# Mutating an antibody Fv against HigB

The target was the bacterial endoribonuclease HigB.

Target sequence: MIISYRHKGLELYATKGDRSKLQQSHVTKIRLILTRLDAARSPEQMNQVGYAFHSLKGNLEGFYAVKVSGNWRIIFRFEGENAADVDYIDYH

Starting Fv, with heavy (H:) and light (L:) chains each numbered sequentially: VH: QVQLVESGGGVVRPGRSLRLSCAASGFTLNTYAVNWVRQAPGKGLEWVAYIRFYGEKRYYRDSVKGRFTISRDDSKNTLYLQMNSLRTEDTAVYYCARDYFPIRNSRGDTDDDPVWGLGTTVTVSS VL: DIVMTQSPLSLSVTPGEPASISCRSSQSLVDEDGIIFLDWYLQKPGHSPQLLIYLNSRRDSGVPDRFSGSGSGTEYTLKISRVEAEDVGVYYCMQLFENPRTFGQGTKLEIK

The two are predicted to dock like this:
Amino acid sequence: MIISYRHKGLELYATKGDRSKLQQSHVTKIRLILTRLDAARSPEQMNQVGYAFHSLKGNLEGFYAVKVSGNWRIIFRFEGENAADVDYIDYH
Amino acid sequence: QVQLVESGGGVVRPGRSLRLSCAASGFTLNTYAVNWVRQAPGKGLEWVAYIRFYGEKRYYRDSVKGRFTISRDDSKNTLYLQMNSLRTEDTAVYYCARDYFPIRNSRGDTDDDPVWGLGTTVTVSS
Amino acid sequence: DIVMTQSPLSLSVTPGEPASISCRSSQSLVDEDGIIFLDWYLQKPGHSPQLLIYLNSRRDSGVPDRFSGSGSGTEYTLKISRVEAEDVGVYYCMQLFENPRTFGQGTKLEIK
Repeated sequence: MIISYRHKGLELYATKGDRSKLQQSHVTKIRLILTRLDAARSPEQMNQVGYAFHSLKGNLEGFYAVKVSGNWRIIFRFEGENAADVDYIDYH
Repeated sequence: QVQLVESGGGVVRPGRSLRLSCAASGFTLNTYAVNWVRQAPGKGLEWVAYIRFYGEKRYYRDSVKGRFTISRDDSKNTLYLQMNSLRTEDTAVYYCARDYFPIRNSRGDTDDDPVWGLGTTVTVSS
Repeated sequence: DIVMTQSPLSLSVTPGEPASISCRSSQSLVDEDGIIFLDWYLQKPGHSPQLLIYLNSRRDSGVPDRFSGSGSGTEYTLKISRVEAEDVGVYYCMQLFENPRTFGQGTKLEIK
């Protein structure tokens, strides 16, 4: 279950269906990722073909990333069996 | 305002112990990764220890492993460094430092910024 | 441990002139996404360290654009296009690619 978001536009989309703060070409992929993440009980369940799932380094140690498109990622951590601090970021 | 304040430094003889405190205000310490960084007199910066958000993992530089313990008290919003078996080479100013979040402005405020304390001085001498 | 080696260790600069500080790592600091885990800090006299550049090339909030970071692999450079009196202090590179995090030795910048 997703219990918190770092990205306000992502939160608005997840809670109210408001996609105005998201890049429109990404919305379908974001929806699929969030649906899987909400059902996931551990980070490794996000290790899907095409997601480029991996753990992050440095001051993001403890976070994981999956690919949306290009340089765009959804990142998250786990708190027990729940996904937390879900963010939508551009590596550029 | 967002702040880290170190305390507990002093002058001690080799082999003794000290506990440093780092009190956080203006934010919840447990949701951040926090470091101890030290600087010997006239020397460069040296990373000492790190506790990951929610206390999930702790890391130490090799020279302090087994002697130093980083910990956190969430009810007091305070980070600690327990320093046992102190040596003269442990003499330094000790800073606590909140990690920045490298994807800046995700939430549009100071939550992603680095925060450094002013330091507390530890002197180990006979 | 990743060893960080800075050069020069001391630098004396005429105001208005450029300055360049090098940092070399004992292994690559680049991850599989191309993220470079190298930070630059400035410690002004009598102050705590302050972040200048994070992830090699990104300026921290409030850092003047005369500061820039570049490099890849094992070699990195901090450049100051026109040095000002407020830039005096000791500059450190730090890697956070792996634990333990490690700093370079520091580069002291002084005004001529």

All structures and binding outcomes here were computed, and none was measured in an assay.

## Variant 1

H:R52K/H:I103P/L:D33L came out likely far looser, by prediction, than the starting design. H:Arg52 had rested against target Glu61 and Gly62, and H:Ile103 against target Ile89. L:Asp33 had formed a salt bridge with target Arg73 and hydrogen bonds with His54 and Tyr91, which a leucine side chain cannot make. No reliable pose emerged to show which loss mattered.

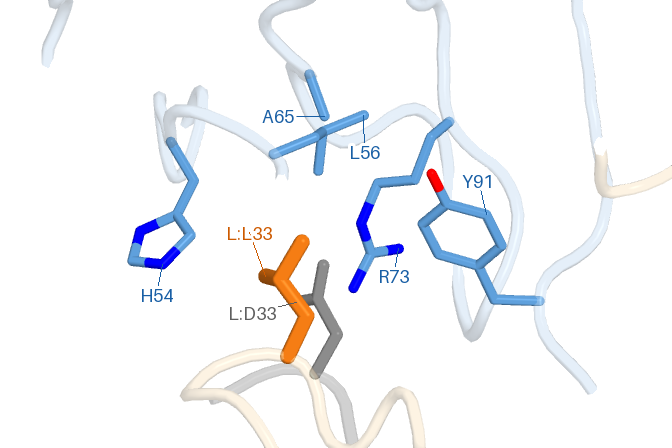
L:D33L near target His54, Arg73 and Tyr91, with the old side chain gray, the new one orange and target residues blue. Only one of the repeated predictions is pictured each time, with dashes for its possible hydrogen bonds; the text goes by what most predictions agree on, which may be fewer bonds.

## Variant 2

H:R52I/L:R101Y probably impaired binding severely, according to the model. It removed two arginines, one beside the acidic target Glu61 and one grazing target Gly58 and Asn59. Losing positive charge near Glu61 may have hurt, but the complex was too uncertain to confirm that.

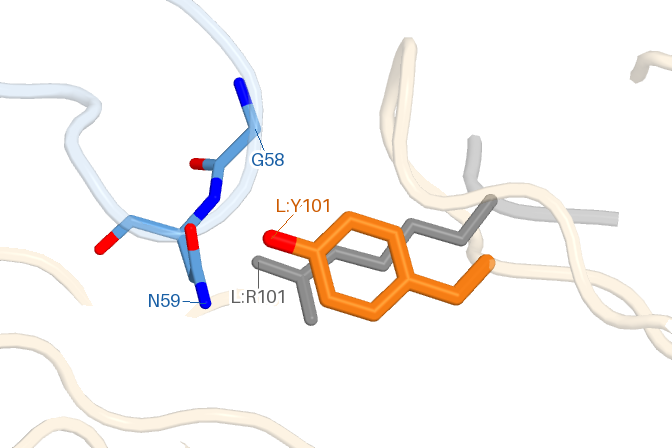
L:R101Y beside target Gly58 and Asn59.

## Variant 3

Tried H:Y59K/L:R101M; modelled binding dropped sharply. The mutations removed a tyrosine that had leaned on and hydrogen-bonded to target Glu61, along with L:Arg101 again. The new side chains could not be placed with confidence, and the starting design stayed.

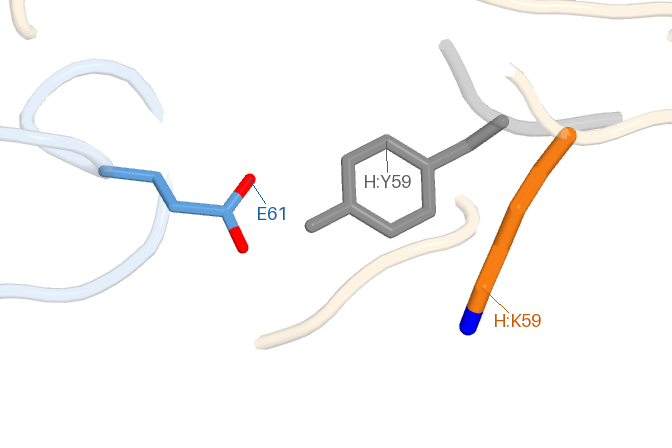
H:Y59K beside target Glu61, with the variant laid onto the earlier design's pose.

## Variant 4

Looked at H:F101E/L:I35L/L:L96Q. Predicted call: reduced binding. H:Phe101 had nestled among target Arg6, Leu60, Phe63 and Ile75. Glutamate offered only a salt bridge to Arg6, while H:Asp112 lost its own. L:Leu35 kept the contact with target Tyr91, and L:Gln96 added a hydrogen bond to the target Asn59 backbone. Giving up the largely hydrophobic patch plausibly outweighed that gain.

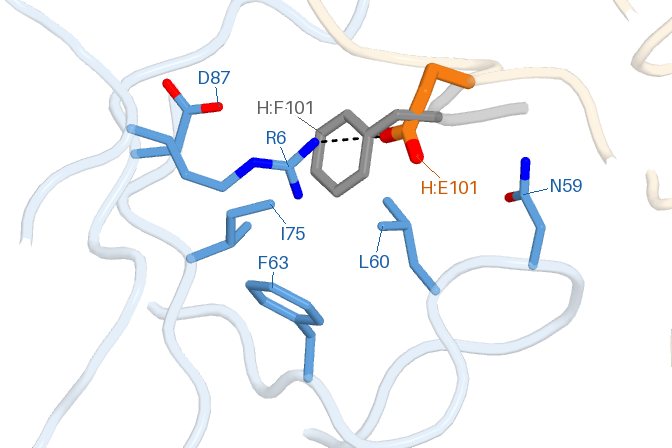
H:F101E among target Arg6, Leu60, Phe63 and Ile75.

## Variant 5

The takeaway for H:F101Y/H:I103R: predicted binding improved. H:Tyr101 still lay against target Arg6 and Leu60, though no longer Phe63 or Ile75, and hydrogen-bonded to Asp87. H:Arg103 exchanged the contact with target Ile89 for a salt bridge to the same Asp87. Engaging that carboxylate seemed the likely benefit, though neither mutation was tested alone. Both were carried forward.

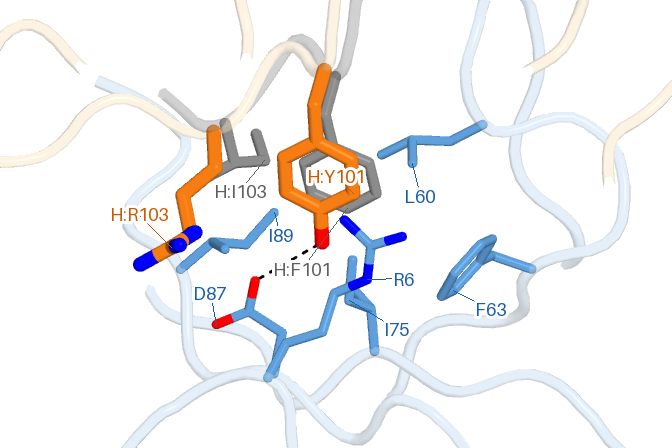
H:F101Y/H:I103R near target Arg6, Leu60, Asp87 and Ile89.

## Variant 6

H:Y54L/L:L96D was predicted to bind much more loosely than the best design so far. H:Tyr54 had lain against target Arg77, and L:Leu96 had covered target Gly58 while their backbones hydrogen-bonded. Burying a charge there could be costly, as could losing the ring, but there was no dependable pose to check.

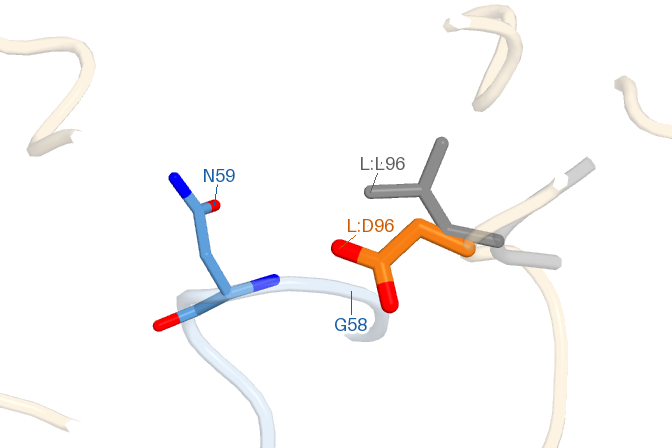
L:L96D beside target Gly58 and Asn59.

## Variant 7

H:D99S probably improved binding, by the computation. Aspartate had only rested against target Asn59, whereas serine also hydrogen-bonded to it. Elsewhere, H:Arg52 gained a salt bridge to target Glu61, and H:Tyr54 a hydrogen bond to target Asp85. A small, neutral hydroxyl apparently suited the Asn59 amide better than a carboxylate did. The mutation was kept.

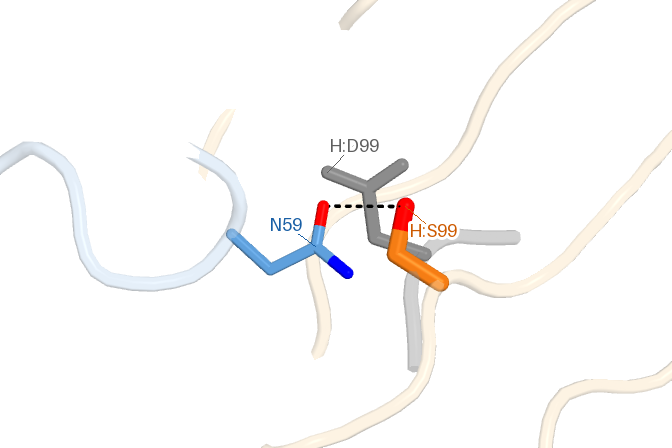
H:D99S beside target Asn59.

## Variant 8

Tried H:Y100W/L:F37P/L:F97M; binding fell steeply, per the model. H:Trp100 preserved the tyrosine's contacts with target Asn59. However, L:Pro37 lost the ring's hold on target Lys57 and Gly58, and L:Met97 merely brushed Lys57. The salt bridge from H:Arg103 to target Asp87 also disappeared. Stripping the aromatic cover from Lys57 was a plausible cause, and proline may also have strained the loop.

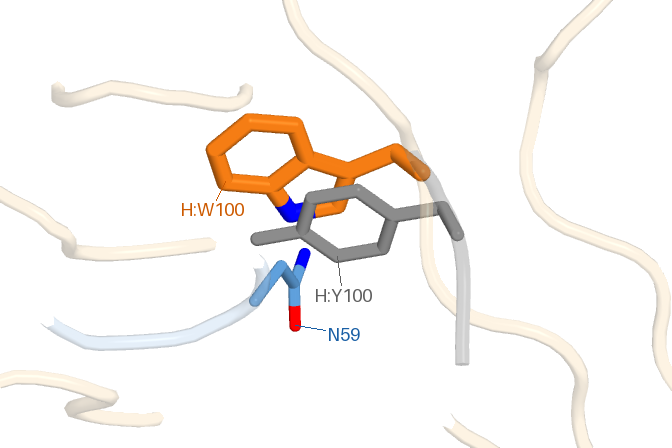
H:Y100W beside target Asn59.

## Variant 9

Looked at H:Y101E/H:R104N. Predicted call: greatly reduced binding. Glutamate traded the tyrosine's packing and its hydrogen bond to target Asp87 for a salt bridge to Arg6. H:Arg104 had grazed target Asp90, while asparagine met His7. The pose shifted, and H:Phe53 came away from target Gly62 and Arg77. As in variant 4, a salt bridge seemed a poor substitute for the ring, especially so near the acidic Asp87.

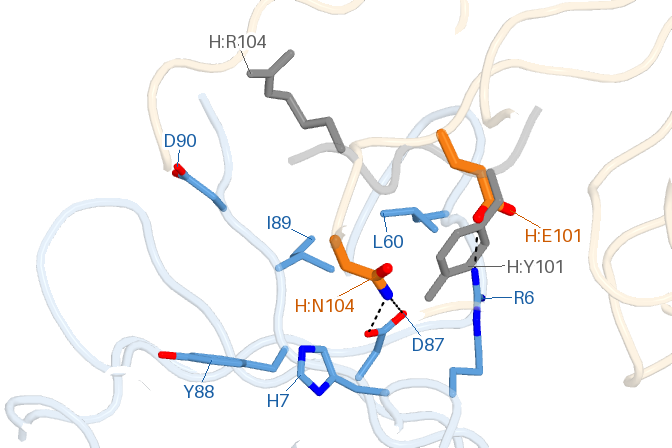
H:Y101E/H:R104N near target Arg6, His7, Leu60, Asp87 and Asp90.

## Variant 10

The takeaway for H:N30R/H:P114A/L:N99W: computed binding improved. L:Asn99 had by now only a glancing contact with target Glu61, whereas tryptophan lay against it and hydrogen-bonded to it. H:Arg52 also bonded to the Glu61 backbone, although hydrogen bonds from H:Tyr54 to target Asp85 and from L:Arg101 to target Asn59 were lost. Neither mutated heavy-chain position touched the target steadily, before or after. The indole was thus the visible explanation, but indirect effects remained possible. All three mutations were carried forward.

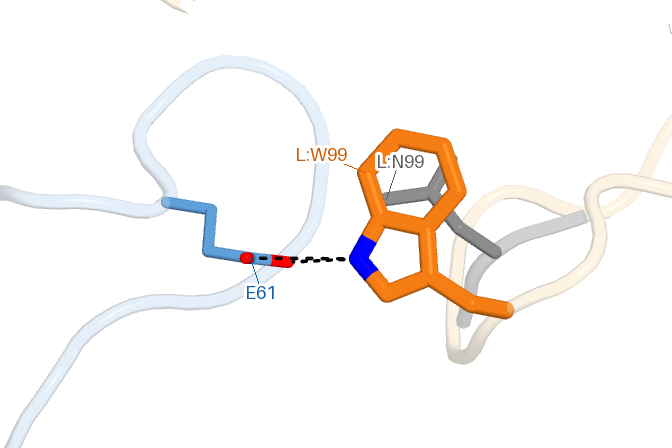
L:N99W beside target Glu61.

## Variant 11

H:G55S/H:S99D/L:F97Y was modelled as likely looser than the best design so far. H:Ser55, like the glycine, made no lasting contact, H:Asp99 still touched target Asn59, and L:Tyr97 still touched target Lys57. L:Arg101 moved its hydrogen bond from the target Gly58 backbone to Asn59. The contacts explained little, though a cost for restoring aspartate would agree with variant 7.

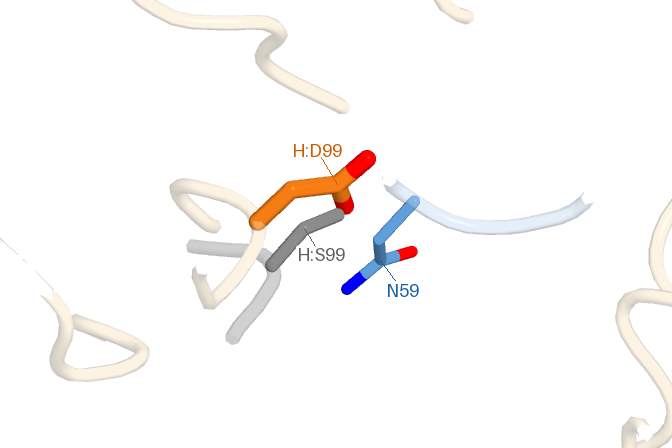
H:S99D beside target Asn59.

## Variant 12

H:R104L probably made no real difference to predicted binding. Leucine reached target Tyr91, where arginine had had no steady partner, and L:Arg58 switched its hydrogen bond from the backbone of target Tyr91 to that of His92. The added hydrophobic contact seemed to count for little, and the mutation was not kept.

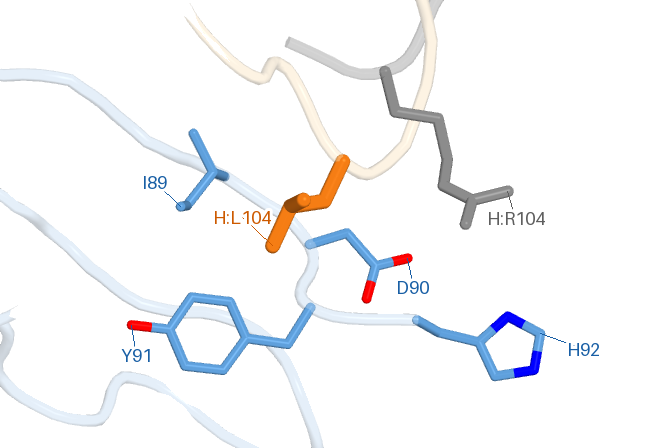
H:R104L near target Ile89, Asp90, Tyr91 and His92.

## Variant 13

Tried H:R107Y/L:L96H; binding dropped, per the model. H:Tyr107 only skimmed target Lys8, replacing an arginine with no stable contact. L:His96 retained the leucine's contacts with target Gly58, pressed against Asn59 and hydrogen-bonded to its backbone. Meanwhile H:Ser99 lost touch with Asn59, and L:Arg101 shifted its bond from Gly58 to Asn59. Histidine may have disturbed neighbours that already fitted this target loop.

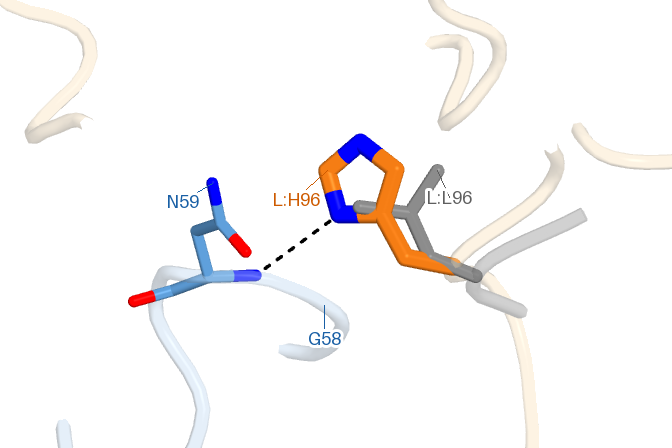
L:L96H beside target Gly58 and Asn59.

## Variant 14

Looked at H:F53Q/H:R104I/L:L96H. Predicted call: weaker binding. H:Phe53 had sat against target Gly62, Phe63 and Arg77, a surface that glutamine scarcely reached, and H:Glu56 lost its salt bridge to Arg77. H:Ile104 gained contacts with target Ile89 and Tyr91. L:His96 again engaged target Asn59 as H:Ser99 let go. Either the missing phenyl ring or the histidine could have been responsible.

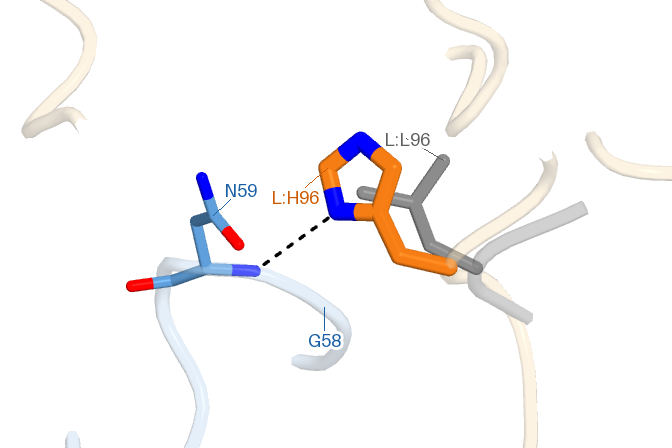
L:L96H with target Gly58 and Asn59.

## Variant 15

The takeaway for L:E32I: predicted binding held steady. Isoleucine leaned on target His54 as glutamate had, and L:Arg101 gained a hydrogen bond to target Asn59. The His54 contact apparently did not need a negative charge at this position. Glutamate stayed.

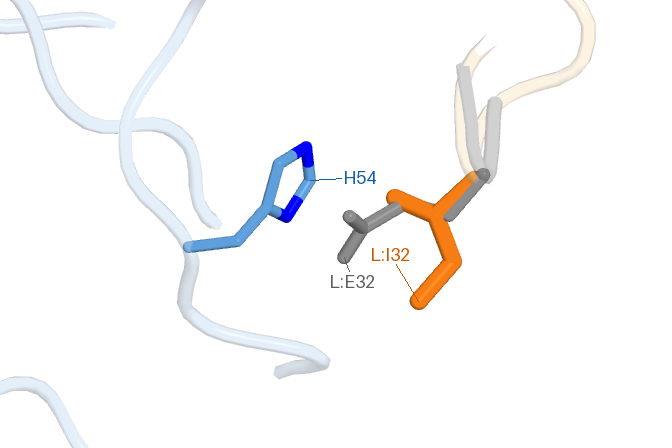
L:E32I beside target His54.

## Variant 16

H:R104I/H:R107Y/L:F37L was predicted to be on par with the best design so far and was not kept. In place of two unengaged arginines, H:Ile104 met target Asp90 and Tyr91, and H:Tyr107 met target His7 and Lys8. L:Leu37 held target Lys57 but lost Gly58, and heavy-chain contacts with Glu61 and Asn59 thinned. Gains and losses may have cancelled. Tolerance of both heavy-chain mutations here cast further suspicion on L:His96 in variants 13 and 14.

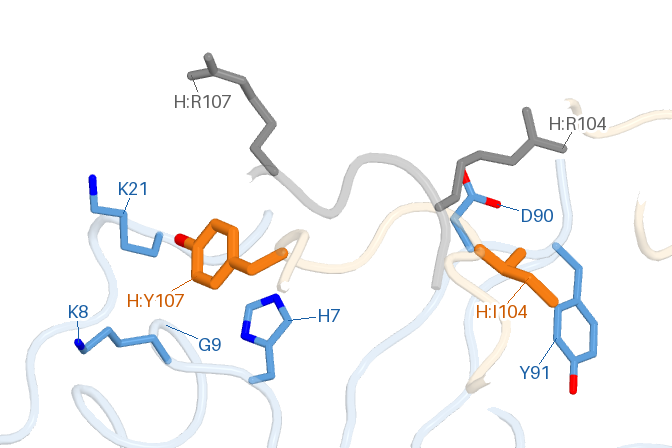
H:R104I/H:R107Y near target His7, Lys8, Asp90 and Tyr91, with the old binder laid onto the new pose.

## Variant 17

L:I35V probably left binding unchanged, according to the model. The shorter valine stayed against target Tyr91 but no longer reached His92, suggesting that this contact mattered little. Isoleucine was retained.

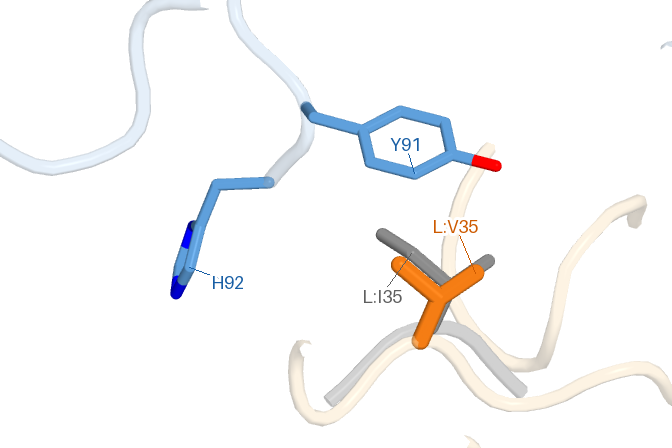
L:I35V beside target Tyr91 and His92.

## The final design and what HigB wants

The best design was variant 10, which carried H:N30R/H:D99S/H:F101Y/H:I103R/H:P114A/L:N99W and was predicted to bind far better than the start.

Final sequence: VH: QVQLVESGGGVVRPGRSLRLSCAASGFTLRTYAVNWVRQAPGKGLEWVAYIRFYGEKRYYRDSVKGRFTISRDDSKNTLYLQMNSLRTEDTAVYYCARSYYPRRNSRGDTDDDAVWGLGTTVTVSS VL: DIVMTQSPLSLSVTPGEPASISCRSSQSLVDEDGIIFLDWYLQKPGHSPQLLIYLNSRRDSGVPDRFSGSGSGTEYTLKISRVEAEDVGVYYCMQLFEWPRTFGQGTKLEIK

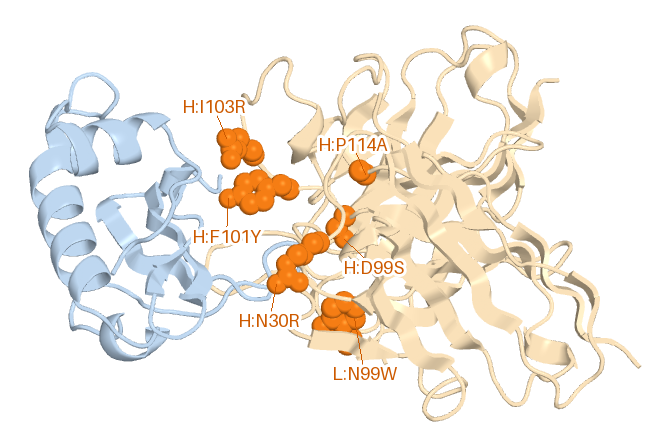
The final complex, with the target pale blue, the binder pale orange and side chains that differ from the start as orange spheres.

The predictions favored a close fit around the target loop from Lys57 to Phe63. The clearest lesson, from a single mutation, was serine over aspartate at H:99, facing target Asn59. The best design surrounded target Glu61 with a positive charge and aromatic hydrogen-bond donors: H:Arg52, H:Tyr59 and L:Trp99. It also kept hydrophobic cover, with H:Phe53 on target Gly62 and Phe63, and L:Phe37, L:Leu96 and L:Phe97 along target Lys57 and Gly58.

Beyond that loop, the predictions favored H:Tyr101 together with H:Arg103, offering target Asp87 a hydroxyl and a positive charge while keeping a ring against Arg6 and Leu60. The acids L:Asp33, H:Glu56 and H:Asp112 paired with target Arg73, Arg77 and Arg6, respectively. Hydrophobic replacements at L:32, L:35 and H:104 were tolerated but brought no predicted gain.

The predictions disfavored variants with glutamate at H:101, polar or charged residues at L:96, or proline at L:37, and those that replaced H:Arg52, L:Arg101 or the rings at H:53, H:54 and H:59. Each of these came with other mutations, so their individual costs remained inferences.